Engineer: The target is a PAC domain-containing protein from the Bacteroidota/Chlorobiota group, possibly just one domain of it: MKIEISNGELVDKWTIVTIKLERIEDDAALENIRRESNLLTEGIQHLKVSNDLIGKLLEINIALWDVEDTLREMEGKQEFGEEFINTARSVYLLNDDRARIKKEINEQTNSLLVEEKSYKEYEVK

The starting design is a 78-residue minibinder: MTPEEKRKRKKRVLILFAQLNLQLFEVTLKSNGLVNEESQRDAQRLEDIIEKMKRASDESFQAVVDEFERALKEAEAR

Predicted starting complex, target first:
Amino acid sequence: MKIEISNGELVDKWTIVTIKLERIEDDAALENIRRESNLLTEGIQHLKVSNDLIGKLLEINIALWDVEDTLREMEGKQEFGEEFINTARSVYLLNDDRARIKKEINEQTNSLLVEEKSYKEYEVK
Amino acid sequence: MTPEEKRKRKKRVLILFAQLNLQLFEVTLKSNGLVNEESQRDAQRLEDIIEKMKRASDESFQAVVDEFERALKEAEAR
Repeated sequence: MKIEISNGELVDKWTIVTIKLERIEDDAALENIRRESNLLTEGIQHLKVSNDLIGKLLEINIALWDVEDTLREMEGKQEFGEEFINTARSVYLLNDDRARIKKEINEQTNSLLVEEKSYKEYEVK
Repeated sequence: MTPEEKRKRKKRVLILFAQLNLQLFEVTLKSNGLVNEESQRDAQRLEDIIEKMKRASDESFQAVVDEFERALKEAEAR
């Protein structure tokens, strides 16, 4: 039995595995990631996703990876002040952007499946 | 983010975006039965340019990105 995912999720996974190939050093893990990358690329070749949306999603996922590294570093130093809070808040903002780009990819490619997300908008004072 | 941190991220985005395009080029060749000596030379050239991007100075980086884009267009036109 296969489980289908949206086109936006497919492209999202594709950008993430490309980042993993750059960052991860363990050879056994890299072999698994390369296999996953090849399978995802096979799926992507049949989609007509604009380079603009792919680039935006890649940039968001790079930023999320960097934010996660920053939070781990602050956690290790036990620095939980204003910078930690702002960095942690950026995770939610980046994930909102990520969800928006995936929705645009779904619309651009007429995806059969779409992601549903609870949307709460926070008022900025 | 500092201006230098923004430039560094932009460079990484462009390098990884080039990697994605090389992956697509290679998979597309296989799917269409177009893997041959010429297309393999094209793929190797593209890979070599990506390695140049990784080593490029700030001053030369954009020129190497432009080189990749030209090489990809030439390879796709065959």

Where do they meet?

Analyst: The binder's first helix lies across a helical face of the target. In the middle, binder Leu16, Phe17, Leu20 and Leu24 cover a patch that includes target Trp14, Thr18, Ile54 and Leu58. At one end, binder Arg9 and Arg12 meet target Glu22 and Asp66 in salt bridges. At the other, binder Gln23 and Ser31 hydrogen-bond to target Ser37 and Gln45. All structures and binding effects here are model predictions, not experimental findings.

Engineer: Each round edits the running best, beginning with that starting design. What does L24A do?

Analyst: Predicted affinity falls sharply. Binder Leu24 packs against target Trp14, Thr41, Ile44 and Gln45, whereas alanine makes only a backbone hydrogen bond to Gln45. A methyl group probably leaves too much of that surface uncovered, so leucine stays.

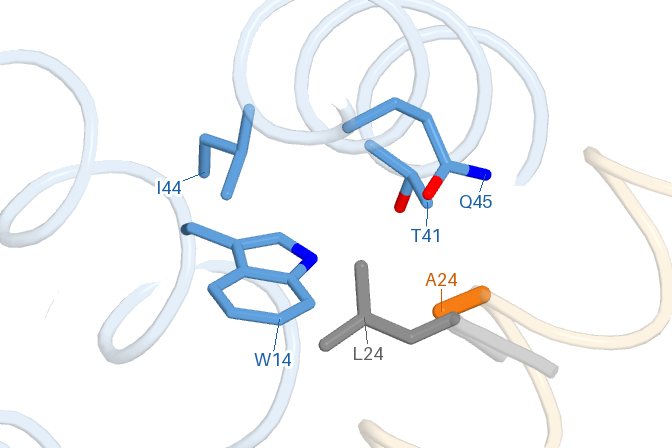
L24A beside target Trp14, Thr41, Ile44 and Gln45, with the old side chain gray, the new one orange and the target's residues blue. The close-ups each come from a single predicted structure, whose polar contacts are dashed; the text goes by what most predictions agree on, which may be fewer bonds.

Engineer: What about L20M, one turn back along the helix?

Analyst: It is expected to enhance affinity and becomes the running best. Leucine touches target Trp14 and Thr18, and methionine keeps both while reaching Thr15 and Leu58. Its longer, unbranched side chain seems to follow the surface better. Binder Val13 also gains packing on target Leu58, and binder Gln23 a hydrogen bond to target Asn38.

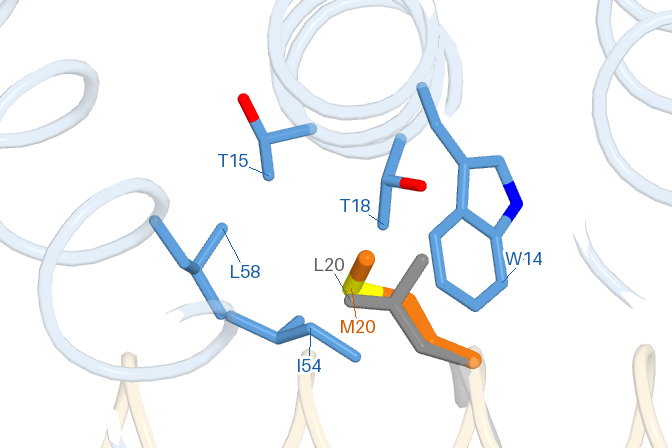
L20M with target Trp14, Thr15, Thr18, Ile54 and Leu58.

Engineer: And N21R, next door?

Analyst: This design outperforms the running best in silico and takes its place. Asparagine and arginine both merely graze target Asn51. Elsewhere, binder Leu24 picks up packing on target Trp14, while binder Leu16 loses touch with target Leu58. The contacts offer no clear explanation for the gain.

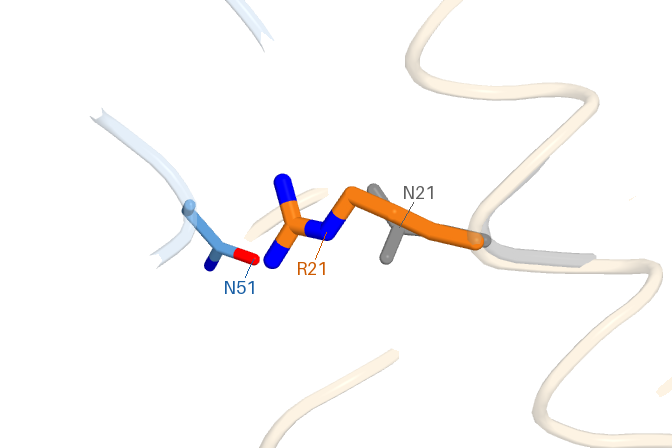
N21R near target Asn51.

Engineer: With Met20 and Arg21 in place, how does L16N fare?

Analyst: It is predicted to be neutral, so leucine is retained. Binder Leu16 rests on target Thr18 and Glu22. Asparagine instead packs on target Thr18 and Leu21 and hydrogen-bonds to the Thr18 backbone. The pose also shifts, with binder Arg9 leaving target Ile62 and Ala63 for Trp65 and a salt bridge to Asp69. The new contacts may simply offset the lost ones.

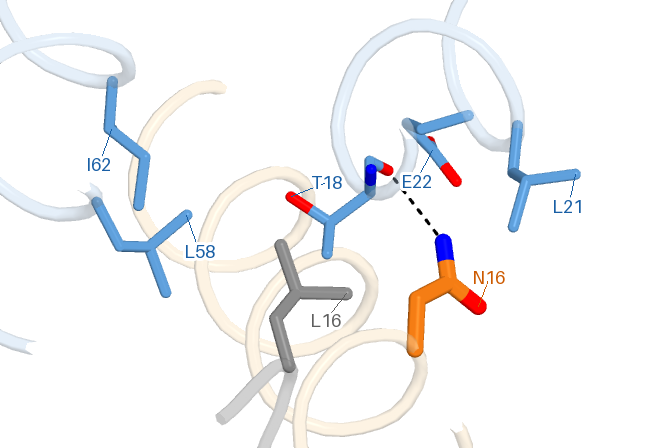
L16N among target Thr18, Leu21, Glu22, Leu58 and Ile62.

Engineer: What happens with L24E?

Analyst: The design is predicted to bind more weakly, and the edit is dropped. Where leucine sits against target Trp14, Thr41 and Gln45, glutamate hardly reaches them. A carboxylate is costly to take out of water and finds no charged partner here. Together with alanine, this suggests that the position needs nonpolar bulk.

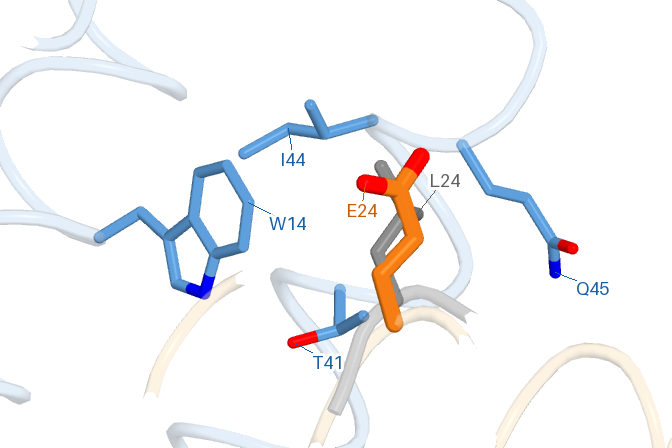
L24E with target Trp14, Thr41, Ile44 and Gln45.

Engineer: Toward the start of the helix, what does R12H do?

Analyst: Predicted affinity stays about level, and the running best stands. Binder Arg12 packs on target Glu22 and forms a salt bridge with it, but also lies near the like charge of target Arg23. Histidine hydrogen-bonds to Glu22 and packs on both it and Ile62. Giving up an attraction along with a repulsion may be an even trade.

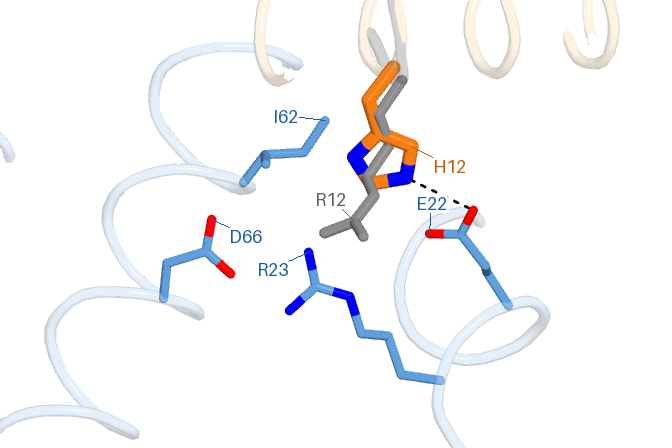
R12H near target Glu22, Arg23, Ile62 and Asp66.

Engineer: How about V13K?

Analyst: It performs about the same in silico, so valine remains. Binder Val13 touches target Glu59 and Ile62. Lysine extends this to Gly55 and Leu58, and binder Arg9 gains packing on target Asp66. Lysine's hydrocarbon stem can apparently stand in for valine, but the wider contact brings no predicted benefit.

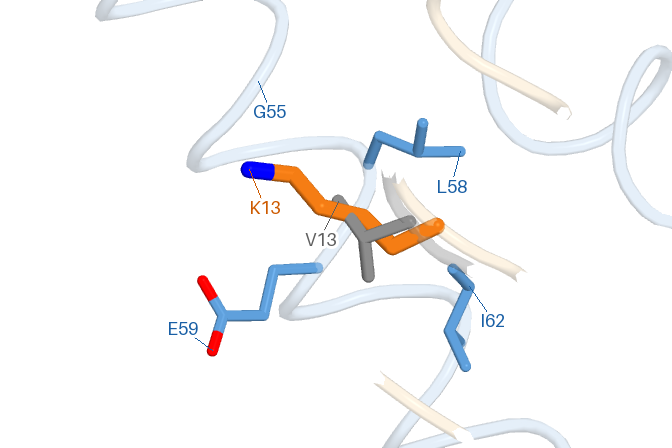
V13K against target Gly55, Leu58, Glu59 and Ile62.

Engineer: What comes of R21S?

Analyst: No real change in affinity is expected, and Arg21 is kept. Arginine only brushes target Asn51, and serine has no lasting contact with the target, though binder Leu16 regains target Leu58. Since serine does about as well, the earlier gain over asparagine is unlikely to depend on arginine's charge or length.

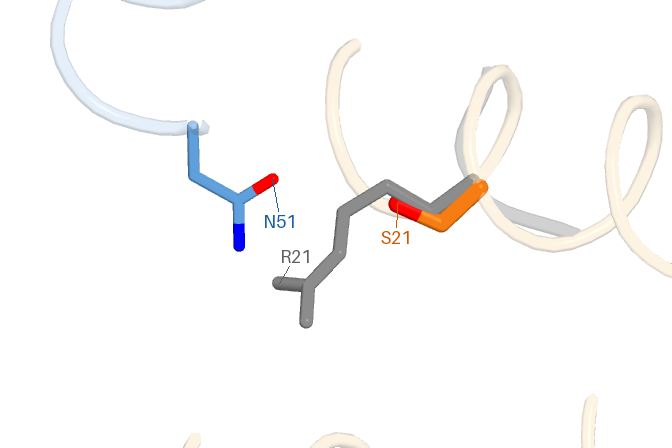
R21S near target Asn51.

Engineer: And M20A?

Analyst: That is predicted to be strongly deleterious, so methionine stays. Binder Met20 spans target Trp14, Thr15, Thr18 and Leu58, while alanine reaches only Trp14. Binder Arg9 also loses its packing on target Ile62. The likely cost is a gap in the middle of the interface.

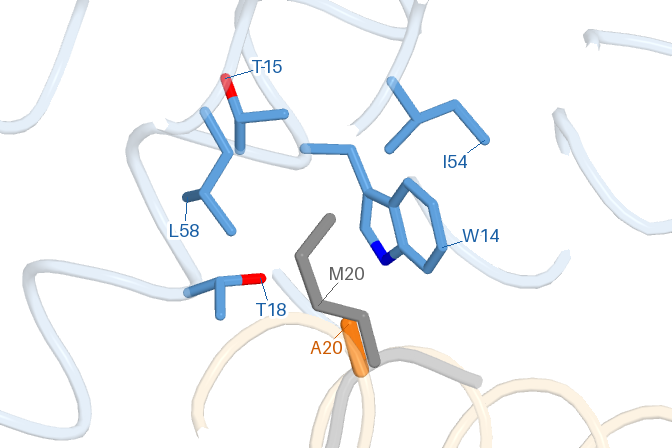
M20A with target Trp14, Thr15, Thr18, Ile54 and Leu58.

Engineer: What does F17H do?

Analyst: Predicted affinity rises, and His17 joins Met20 and Arg21 in the running best. Phenylalanine packs on target Asn51 and Ile54. Histidine packs on Asn51 and Gly55 and hydrogen-bonds to the Asn51 backbone, which a phenyl ring cannot do. Binder Met20 now reaches target Ile54, and binder Arg21 settles against target Asn51. A smaller, polar ring plausibly suits this spot while leaving its neighbours more room.

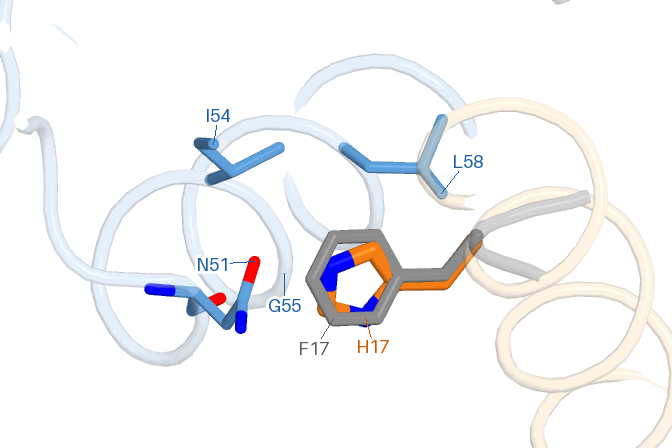
F17H beside target Asn51, Ile54, Gly55 and Leu58.

Engineer: Farther along the helix, how does V27I compare?

Analyst: It is predicted to bind about as tightly and is not carried forward. Binder Val27 lies on target Thr41 and Glu42, and isoleucine adds Asn38. The extra carbon meets a polar surface, where there is probably little to gain from more hydrophobic bulk.

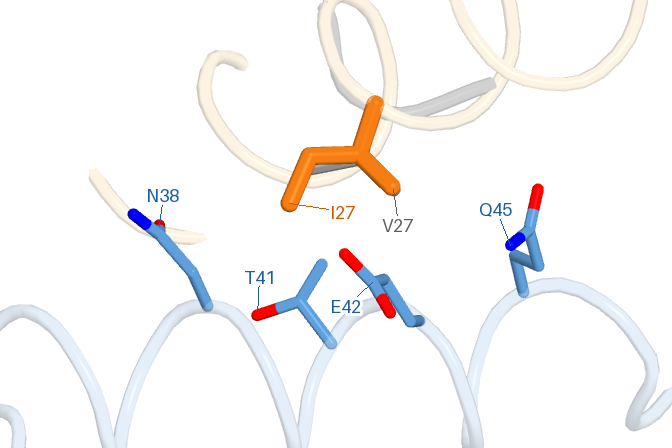
V27I with target Asn38, Thr41, Glu42 and Gln45.

Engineer: What about R12I?

Analyst: The predicted effect is neutral, leaving the running best unchanged. In this design, binder Arg12 forms salt bridges with target Glu22 and Asp66, still close to target Arg23. Isoleucine gives all of that up and only skims target Ile62. As with histidine, the bridges look dispensable, perhaps because water and the nearby positive charge offset their value.

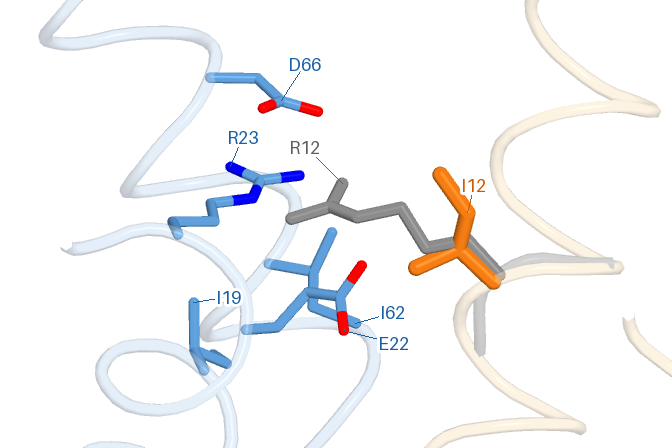
R12I near target Ile19, Glu22, Arg23, Ile62 and Asp66.

Engineer: What happens with M20W?

Analyst: It underperforms badly in silico and is set aside. Tryptophan keeps methionine's contacts with target Trp14 and Ile54 but loses Thr15, Thr18 and Leu58. Binder His17 loses its hydrogen bond to target Asn51 and its packing on Gly55, and binder Arg9 leaves target Ile62. New contacts from binder Leu16 to target Ile62 and from binder Gln23 to target Ser37 do not compensate. The rigid double ring probably fits poorly where methionine can bend.

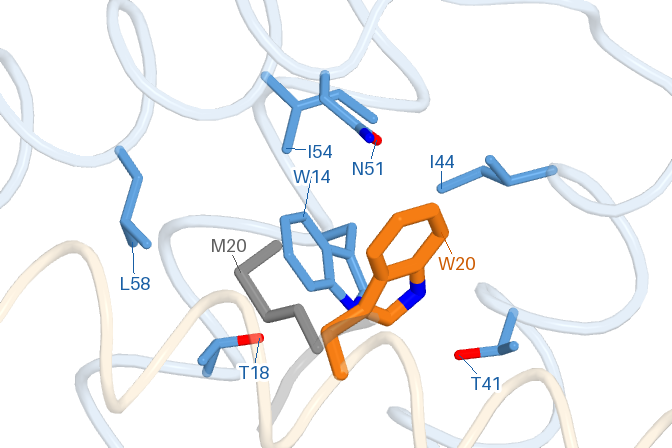
M20W among target Trp14, Thr18, Thr41, Ile44, Asn51, Ile54 and Leu58.

Engineer: And L16Q?

Analyst: Predicted affinity barely moves, so Leu16 stays. Glutamine keeps leucine's packing on target Glu22 and swaps its packing on Thr18 for a hydrogen bond to that residue's backbone. Binder Arg12 loses its packing and salt bridge with target Glu22. Both amides fare about like leucine, suggesting that a hydrogen bond can substitute for nonpolar contact here.

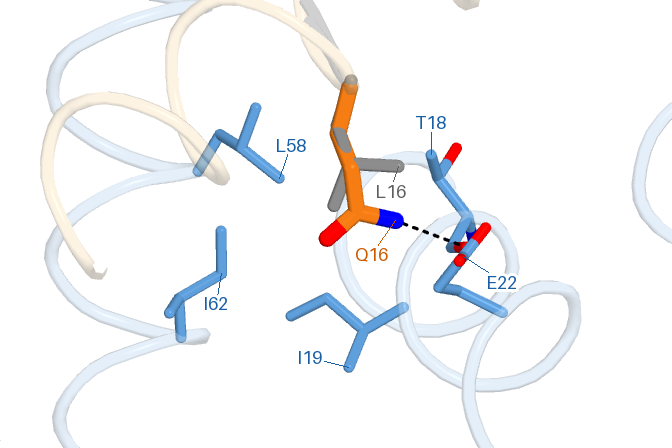
L16Q with target Thr18, Ile19, Glu22, Leu58 and Ile62.

Engineer: How does M20Q fare?

Analyst: It is expected to reduce affinity, and methionine is retained. Glutamine packs on target Trp14 and Thr18 and hydrogen-bonds to Thr18, but lacks methionine's contacts with Thr15, Ile54 and Leu58. Binder His17 loses its hydrogen bond to target Asn51. Binder Leu24 trades target Trp14 for Ile44, and binder Leu16 gains target Ile62. Glutamine is close to methionine in length, so its polar tip is the likely mismatch.

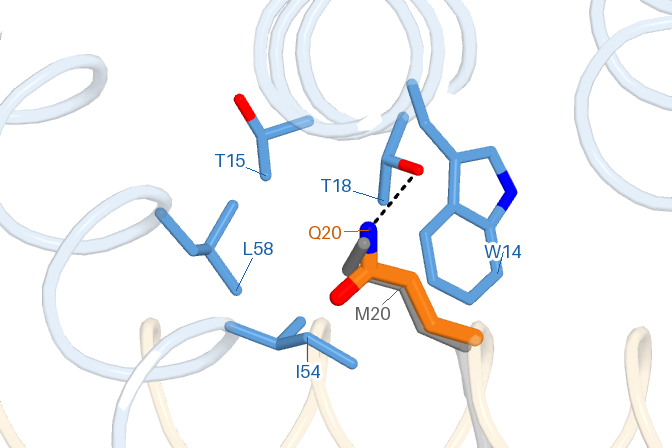
M20Q beside target Trp14, Thr15, Thr18, Ile54 and Leu58.

Engineer: What does K10R do?

Analyst: It matches the running best in silico, near enough, and is not adopted. Lysine and arginine at binder position 10 each form a salt bridge with target Glu59, so either positive side chain appears to serve.

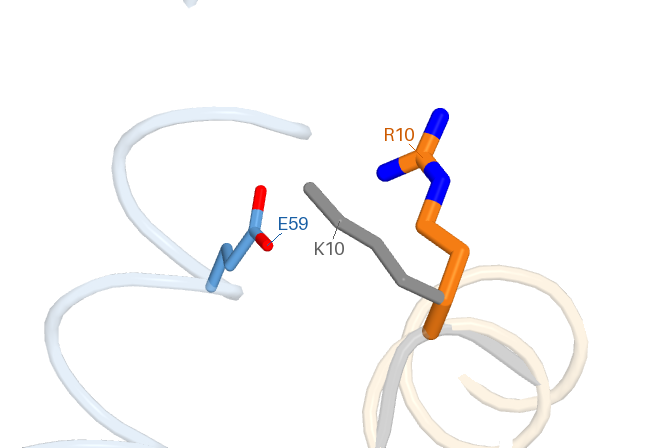
K10R near target Glu59.

Engineer: Which design comes out best overall?

Analyst: The one carrying F17H, L20M and N21R. It is predicted to bind much more tightly than the starting design, and its interface is modelled with confidence. Its sequence is: MTPEEKRKRKKRVLILHAQMRLQLFEVTLKSNGLVNEESQRDAQRLEDIIEKMKRASDESFQAVVDEFERALKEAEAR

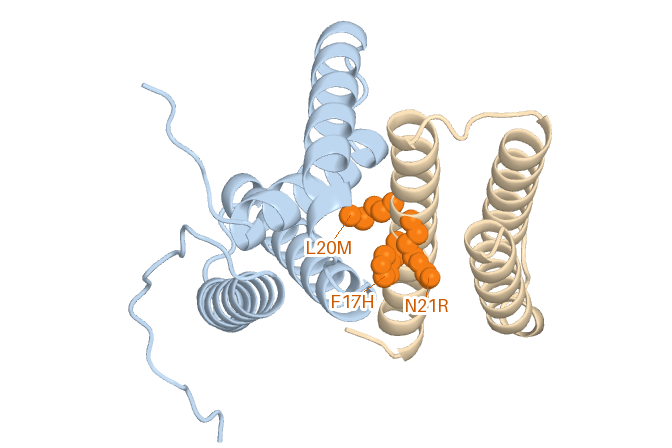
The whole final complex, with the target pale blue, the binder pale orange and the side chains that differ from the start as orange spheres.

Engineer: So what does this target want from a binder?

Analyst: The predictions favor a helix anchored by nonpolar side chains at binder positions 20 and 24, both against target Trp14. Position 20 does best with flexible methionine, which also reaches target Thr15, Thr18, Ile54 and Leu58. Position 24 does best with leucine among the residues tried. At 17, histidine is favored over phenylalanine, probably helped by its hydrogen bond to the target's Asn51 backbone. At 21, arginine is favored over asparagine for unclear reasons, and serine does about as well.

Binder positions 10, 12, 13, 16 and 27 tolerate the edits tried, and added contacts there bring no predicted gain. Binder Arg9, Gln23 and Ser31 supply polar contacts but are never edited, so their importance is unknown. The predictions argue against shrinking either anchor to alanine, putting a bulky tryptophan at 20, or introducing polar groups such as glutamine at 20 and glutamate at 24.